The YcgL domain-containing protein EDC23_2505 from Thiohalophilus presents a site of mixed chemistry. Arginines and glutamates lie close together on its strands, beside a patch of aromatic residues and leucines, so an antibody Fv must accommodate both signs of charge while covering nonpolar surface. All structures here are computed, and each gain or loss in binding is a prediction model's assessment of the interface, not a measurement.

Target sequence: MNAVSCYVYRSRRKPGTYVYLPVENDWSDVPEHIQQILGETEQFLELALTPERQLALCTGADVIAAIQEQGFYLQMPPGDKSVTSL

Starting Fv: VH: QVQLVQSGAEVKKPGSSVKVSCKASGGTFRSYYIHWVRQAPGQGLEWMGEINFLSRRTDYNQRFKGRVTITADESTSTAYMELSSLRSEDTAVYYCARQPITDTGVGLEIWGQGTLVTVSS VL: DIVMTQTPLSLSVTPGQPASISCRSSQSVLNQVGGDGLHWYLQKPGQSPQLLIYEVSNRFSGVPDRFSGSGSGTDFTLKISRVEAEDVGVYYCMQNVEFTATFGQGTKLEIK

Predicted starting complex, target first:
């Protein structure tokens, strides 16, 4: 599988919280209530993901699957499950 | 090959300000953080702040109490650090350093040559 | 602020012998995208700092394999398997896990 471009945004209101988007600055697939919880964000990284790519808390496969399923991937700090069941 | 070239040494009076420049030669700052780090004579490294060239956001070490301002001019690939209300303890070598945004987890990969700022009465 | 504490602050090592430097953080330095935001730098006498190890254990380009990093959470270690004369200088750990960064105090390595 070829690499998939991914744009990572971090939340200033919820430090340690990241959103991965397939299209730069395109929040249209992210539910409004999640955007409100995150508050102000900034682009933190650009990644070229393969399913095999190892990230700190997940794999490229996890991110790609979430993007395919819902259009974004939300990563909360370890142990914070407050929005992960959406 | 990218180099960070800083402005020359400066001698300043207490109470004045200094503005140090950091220019990327052979590259760009577009997808990078630029950090400013100082080192007083015989002392360790002290992080002062950073600018994210992509978002234009800055973050500062609160120990400087608003005395530091970091700015950028993308058209010239130059970052600036201004330190105001200078004191004798601000005598140091000031470094700029570059951190990429376009891959995970790397540190300060490229450092400038340093700029000596001497504050004396 | 996350405080980074290095030990020892000074090392005197016979050439060919190993050296080990500890870095402890006051709280987690986990960058939840790229891994632990913990890096090591060497400043040789009269030079700018240079990156040795990024994200705990990854050697930067051109860094000899006698340098290695390890650790997790809040406890990290830089090791030099066989110290050489060119390794003299001051070693710094640094965290950049979130919006600010901090350095350890530095560890001066000298040859005995």
């Amino acid at each position: 599988m070829n690499a998939v471009s991914c744009y990572v945004y971090r939340s200033r209101r919820k430090p340690g919280t990241y959103v991965y988007l397939p299209v730069e600055n395109d929040w249209s697939d992210v539910p409004e209530h999640i955007q409100q919880i995150l508050g102000e964000t900034e682009q933190f990284l650009e990644l070229a993901l393969t399913p095999e790519r190892q990230l700190a808390l997940c794999t490229g496969a996890d991110v790609i699957a979430a993007i395919q399923e819902q259009g974004f991937y939300l990563q909360m700090p370890p142990g914070d499950k407050s929005v992960t069941s959406l | 090959q990218v180099q960070l070239v800083q402005s020359g040494a400066e001698v300043k009076k207490p109470g004045s300000s200094v503005k140090v420049s950091c220019k990327a030669s052979g590259g760009t700052f577009r997808s990078y953080y630029i950090h400013w780090v100082r080192q007083a004579p015989g002392q360790g490294l002290e992080w002062m702040g950073e600018i994210n060239f992509l978002s234009r956001r800055t973050d500062y070490n609160q120990r400087f109490k608003g005395r530091v301002t970091i700015t950028a001019d993308e058209s010239t690939s130059t970052a600036y650090m201004e330190l105001s209300s200078l004191r004798s303890e601000d005598t140091a070598v000031y470094y700029c350093a570059r951190q990429p945004i376009t891959d995970t987890g790397v540190g300060l990969e490229i450092w400038g040559q340093g700029t000596l700022v001497t504050v004396s009465s | 602020d996350i405080v980074m504490t290095q030990t020892p602050l000074s090392l005197s090592v016979t050439p060919g012998q190993p050296a080990s430097i500890s870095c402890r953080s006051s709280q987690s330095v986990l960058n939840q995208v790229g891994g632990d935001g913990l890096h090591w730098y060497l400043q040789k006498p009269g030079q700018s700092p240079q990156l040795l190890i990024y994200e705990v254990s990854n050697r930067f380009s051109g860094v000899p394999d006698r340098f290695s990093g390890s650790g997790s959470g809040t406890d990290f270690t830089l090791k030099i398997s066989r110290v050489e004369a060119e390794d003299v200088g001051v070693y710094y750990c640094m965290q950049n896990v979130e919006f600010t960064a901090t350095f350890g105090q530095g560890t001066k390595l000298e040859i005995k």

Numbering is sequential along each chain. Binder residues carry the prefix VH or VL, and unprefixed residues belong to the target.

The first round pairs VH N52I/I101E, in CDR-H2 and CDR-H3, and gives a predicted loss. Originally VH Asn52 hydrogen-bonds to the Gln43 backbone and VH Ile101 rests against Leu45. The variant cannot be placed reliably, but isoleucine has no side-chain group to make that bond, and glutamate is a poor partner for leucine. Either mutation could be responsible.

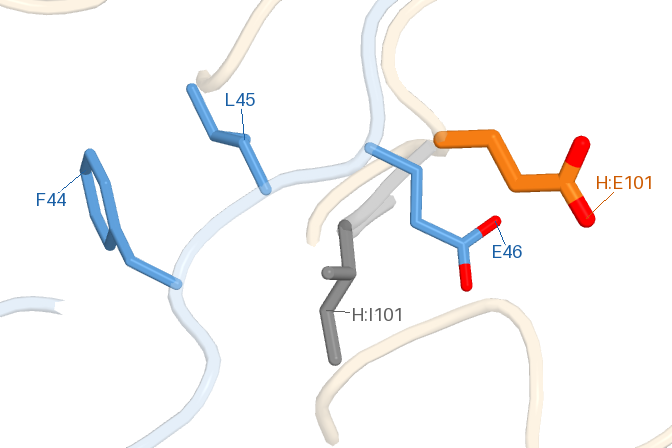
VH I101E is overlaid on the earlier pose near Phe44, Leu45 and Glu46, with the old side chain gray, the new one orange and target residues blue. Here and below, any dashes link polar atoms that lie close in one sampled model; the text follows the consensus of the predictions, so the two can differ.

VH L54K, in CDR-H2, leaves predicted binding about the same. The leucine lies against Gln43, whereas the lysine forms a salt bridge with Glu24, and VH Ile101 loses contact with Leu45. The new ion pair may simply offset the lost packing.

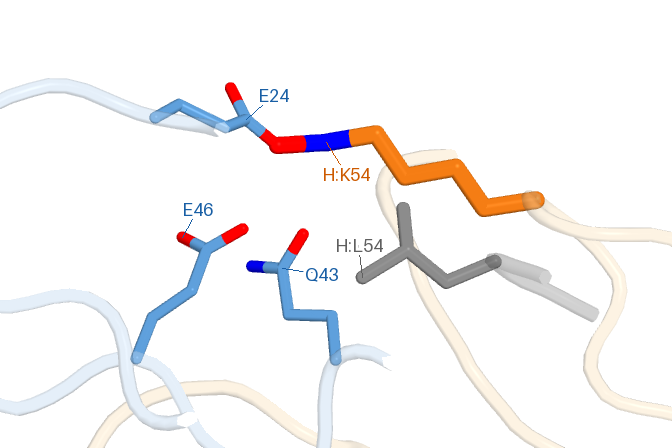
VH L54K is shown with Glu24, Gln43 and Glu46.

With VH I101L, the prediction is again level, so the start remains the running best. Packing shifts from Leu45 to Phe44, a main-chain hydrogen bond forms with Glu46, and VH Glu50 pairs with Arg10. This strand seems to accept either aliphatic isomer.

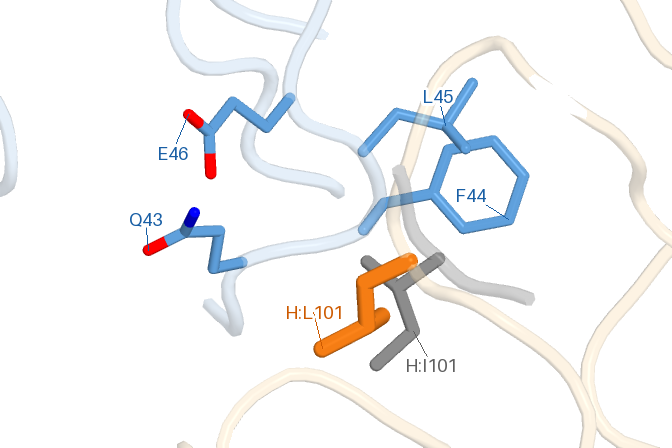
VH I101L appears beside the strand from Gln43 to Glu46.

VH Y33F, in CDR-H1, brings a predicted gain and becomes the running best. Removing the hydroxyl sacrifices a hydrogen bond to Arg10, and the remaining ring only grazes Arg10, Gln43 and Phe44. Around it, VH Glu50 gains a salt bridge to Arg10 and VH Asn52 a hydrogen bond to Glu42, while VH Ile101 shifts from Leu45 to Glu46 and VL Asn31 leaves Phe44. The benefit may come from letting neighbouring polar groups settle differently.

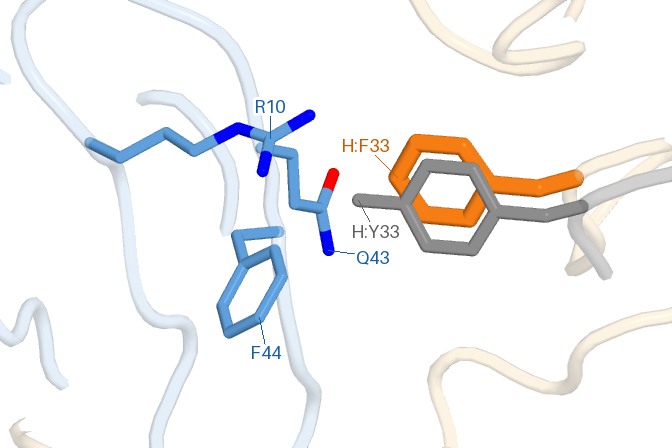
VH Y33F is drawn with Arg10, Gln43 and Phe44.

On that background, VH R57K in CDR-H2 makes no appreciable predicted difference. Lysine keeps the salt bridge to Glu40 and the packing against Arg12, Glu40 and Glu42. The close approach of like charges at Arg12 disappears, but this alone is apparently not enough to help.

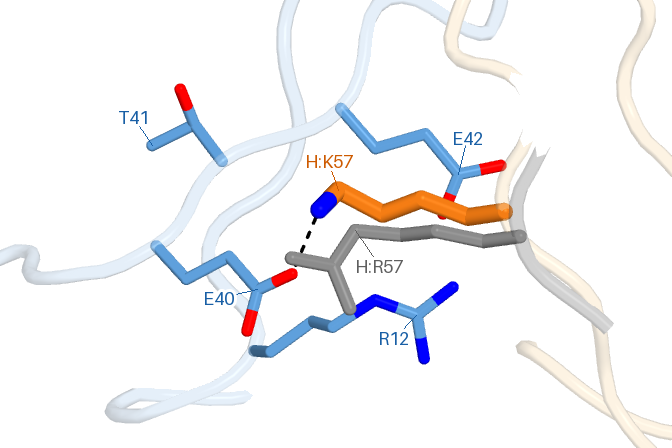
VH R57K is seen among Arg12, Glu40, Thr41 and Glu42.

Combining VH R57F/VL V97P yields a predicted gain, and both mutations are carried forward. The phenylalanine gives up the Glu40 salt bridge yet still covers Arg12, Glu40 and Glu42, whose methylene groups could suit a neutral ring. VL position 97, in CDR-L3, makes no lasting target contact before or after, though proline may restrain the loop. Its neighbour VL Glu98 takes over the Arg10 salt bridge from VH Glu50, and VH Ser55 settles against Glu42. Neither mutation can be credited separately.

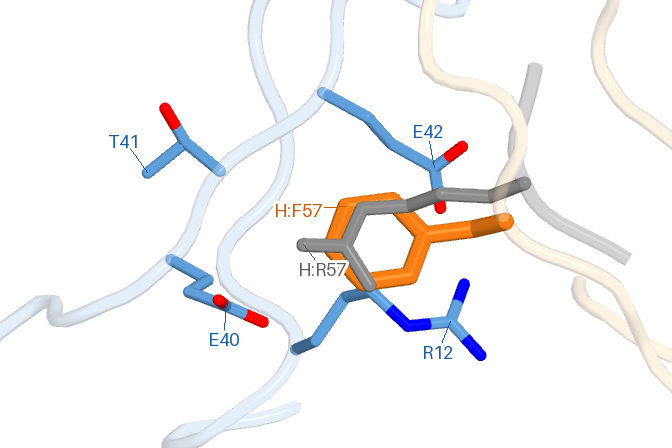
VH R57F is shown with Arg12, Glu40, Thr41 and Glu42.

VL G34L, in CDR-L1, produces a predicted gain and joins the running best. Glycine only brushes Ala56, whereas leucine reaches Leu45, with no contact changes elsewhere. The likely reason is added burial of nonpolar surface, extending the patch already covered by VL Val33.

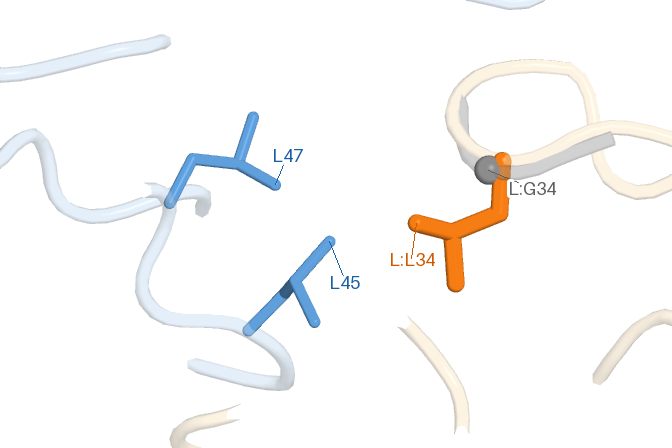
VL G34L appears with Leu45 and Leu47.

The CDR-H3 mutation VH V106T is predicted to be neutral and is not kept. Neither valine nor the similarly shaped, more polar threonine has a steady partner on the target.

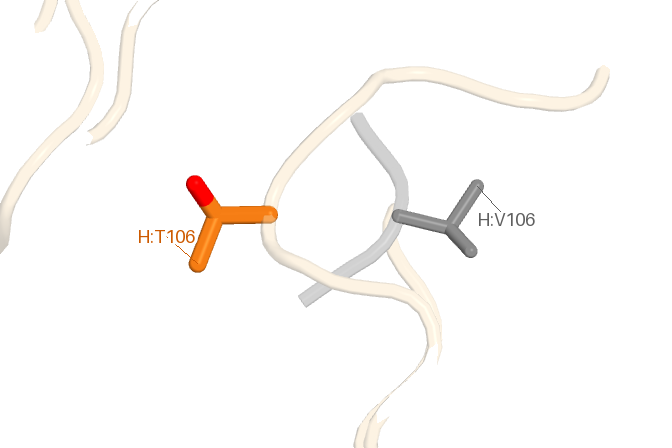
VH V106T is shown with the old binder overlaid on the new pose and no target residue near enough to draw.

For VL Q32M, in CDR-L1, there is neither a predicted gain nor a loss. Methionine preserves the contacts with Tyr18 and Leu57 and adds Pro78, to no evident benefit. The hydrogen bond to Gln75 survives, as it uses the binder's backbone.

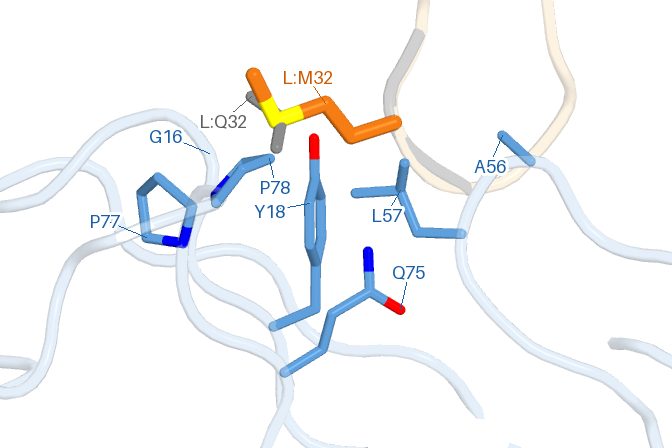
VL Q32M is drawn with residues including Tyr18, Leu57, Gln75 and Pro78.

VL V33Y/E98V, spanning CDR-L1 and CDR-L3, causes a large predicted loss. VL Val33 nestles among Tyr18, Tyr20, Phe44 and Leu45; tyrosine keeps the main-chain bond to Ala56 but loses Tyr20, perhaps because it is too bulky to sit the same way. Replacing VL Glu98 removes its salt bridge to Arg10 and hydrogen bond to Tyr18, leaving a valine that scarcely meets the target. VH Glu50 and VH Asp59 now pair with Arg10 without rescuing the design. How the loss divides between the mutations is unresolved.

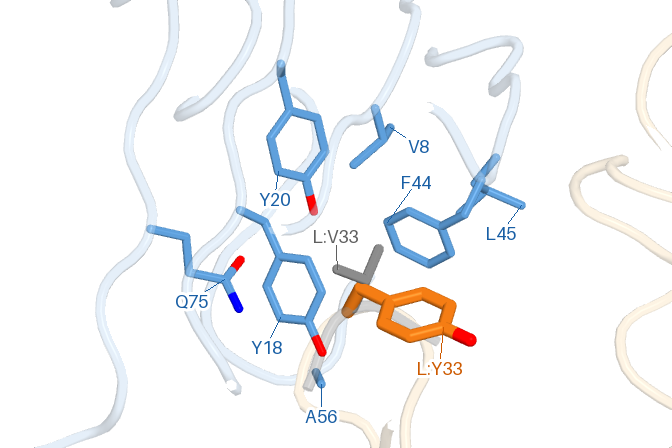
VL V33Y is seen with residues including Tyr18, Tyr20, Phe44, Leu45 and Ala56.

In CDR-H2, VH N52Y/S55I also incurs a large predicted loss. Both original residues hydrogen-bond to Glu42, and VH Asn52 also bonds to the Gln43 backbone. No dependable arrangement emerges for the variant, so it is only an inference that bulkier, greasier side chains disrupt this compact polar network.

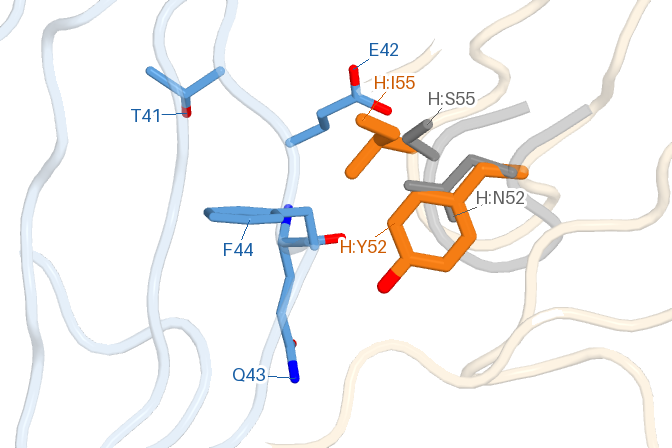
VH N52Y/S55I is overlaid on the earlier pose beside Thr41, Glu42, Gln43 and Phe44.

VL Q32L/L34I ties with the running best in predicted binding and is set aside. VL Leu32 retains Leu57 and the bond to Gln75 while trading Tyr18 for Gly16 and Pro77. VL Ile34 only skims Leu45 and Ala56, and VL Glu98 loses its salt bridge. The contacts do not explain why this costs so little, and they caution against treating either that bridge or close packing from VL position 34 as indispensable.

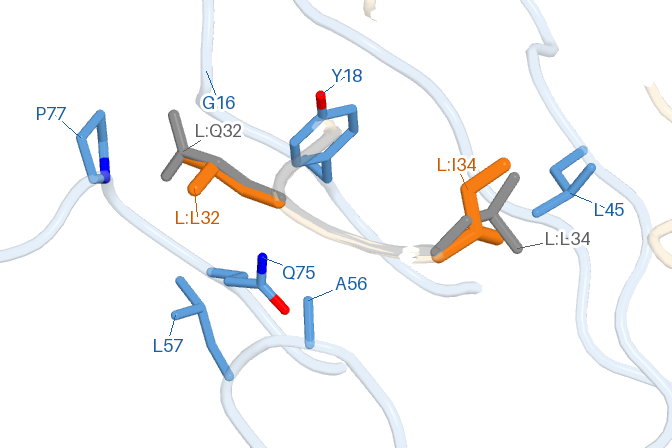
VL Q32L/L34I appears with residues including Gly16, Tyr18, Leu45, Leu57 and Pro77.

VH T102G, in CDR-H3, has essentially no predicted effect. Packing against Glu46 fades and VH Ile101 loses its main-chain bond to that residue, but VH Asp103 gains a hydrogen bond to the Ala48 backbone. The loop may be exchanging one attachment for a comparable one.

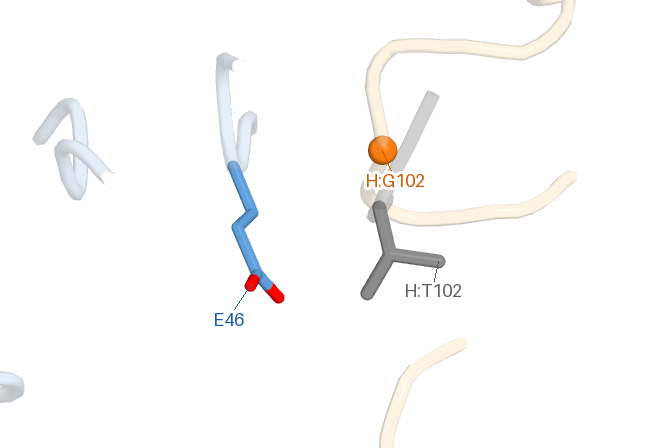
VH T102G is drawn beside Glu46.

After VH D103H/VL Q32H, predicted binding again holds steady. In CDR-H3, the aspartate's glancing contact with Leu45 and Glu46 gives way to a main-chain bond with Glu46. VL His32 exchanges Tyr18 for Pro78 but keeps Leu57 and the bond to Gln75, suggesting that this position tolerates quite different side chains.

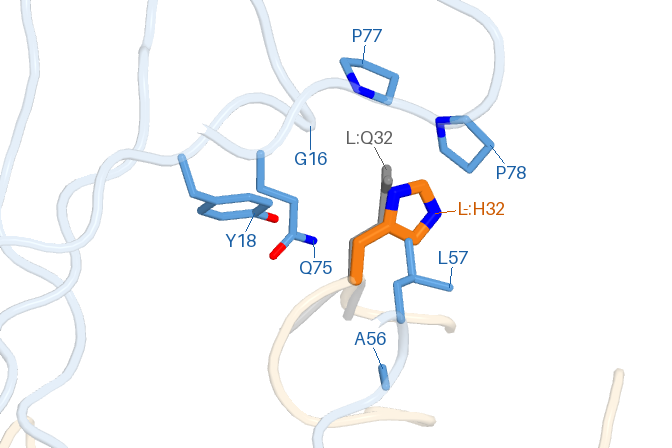
VL Q32H is shown with residues including Tyr18, Leu57, Gln75 and Pro78.

VH D59W, in CDR-H2, results in a predicted loss. Aspartate forms a salt bridge with Arg12, whereas tryptophan lies against that arginine and hydrogen-bonds to Glu42. The Arg10 salt bridge also passes from VL Glu98 to VH Glu50, and VL Gln32 leaves Tyr18. The indole probably fails to repay the lost charge pairing, and its bulk may disturb neighbouring loops.

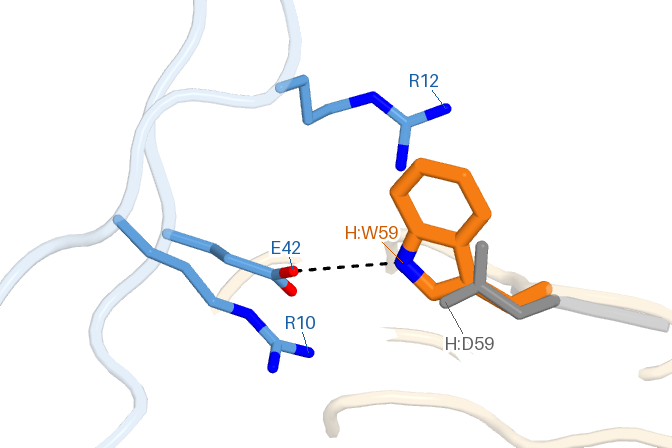
VH D59W is seen with Arg10, Arg12 and Glu42.

VL L30F, in CDR-L1, leaves the prediction about unchanged, and the running best stands. The ring contacts Ala56 and Leu57, where leucine hardly reaches Ala56, and VH Glu50 pairs with Arg10. VL Gln32 loses Tyr18, however, so packing may be mostly redistributed.

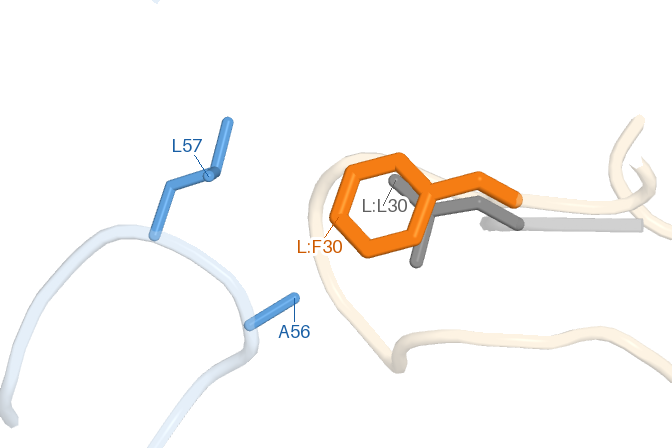
VL L30F appears beside Ala56 and Leu57.

The best design overall carries VH Y33F/R57F and VL G34L/V97P. It shows a large predicted gain over the start, with a confidently modelled interface.

Final Fv: VH: QVQLVQSGAEVKKPGSSVKVSCKASGGTFRSYFIHWVRQAPGQGLEWMGEINFLSRFTDYNQRFKGRVTITADESTSTAYMELSSLRSEDTAVYYCARQPITDTGVGLEIWGQGTLVTVSS VL: DIVMTQTPLSLSVTPGQPASISCRSSQSVLNQVLGDGLHWYLQKPGQSPQLLIYEVSNRFSGVPDRFSGSGSGTDFTLKISRVEAEDVGVYYCMQNPEFTATFGQGTKLEIK

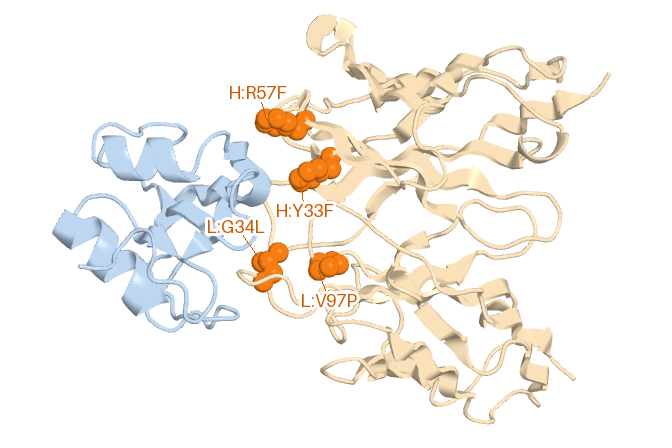
The whole final complex is shown with the target pale blue, the binder pale orange and side chains that differ from the start as orange spheres.

On the nonpolar side of this site, the predictions favor aliphatic residues: valine at VL 33 among Tyr18, Tyr20, Phe44 and Leu45, leucine or possibly isoleucine in place of glycine at VL 34, and either isomer at VH 101. Backbone hydrogen bonds to Glu46, Ala56 and Gln75 accompany this packing. On the charged side, they favor phenylalanine over tyrosine at VH 33, and they support rings at VH 57 and VL 99 lying along long charged side chains, although the former is tested only together with VL Pro97. Small polar residues at VH 52 and VH 55 meet Glu42 and the Gln43 backbone, while carboxylates at VH 59 and VL 98 engage Arg12, Arg10 and Tyr18.

The predictions disfavor replacing those polar residues with hydrophobic or bulky ones. Tyrosine at VL 33 and glutamate at VH 101 are also suspect, though each appears only in a paired mutation. VH 54, 102, 103 and 106 and VL 30 and 32 tolerate the substitutions tried, and new contacts at such positions bring no predicted gain.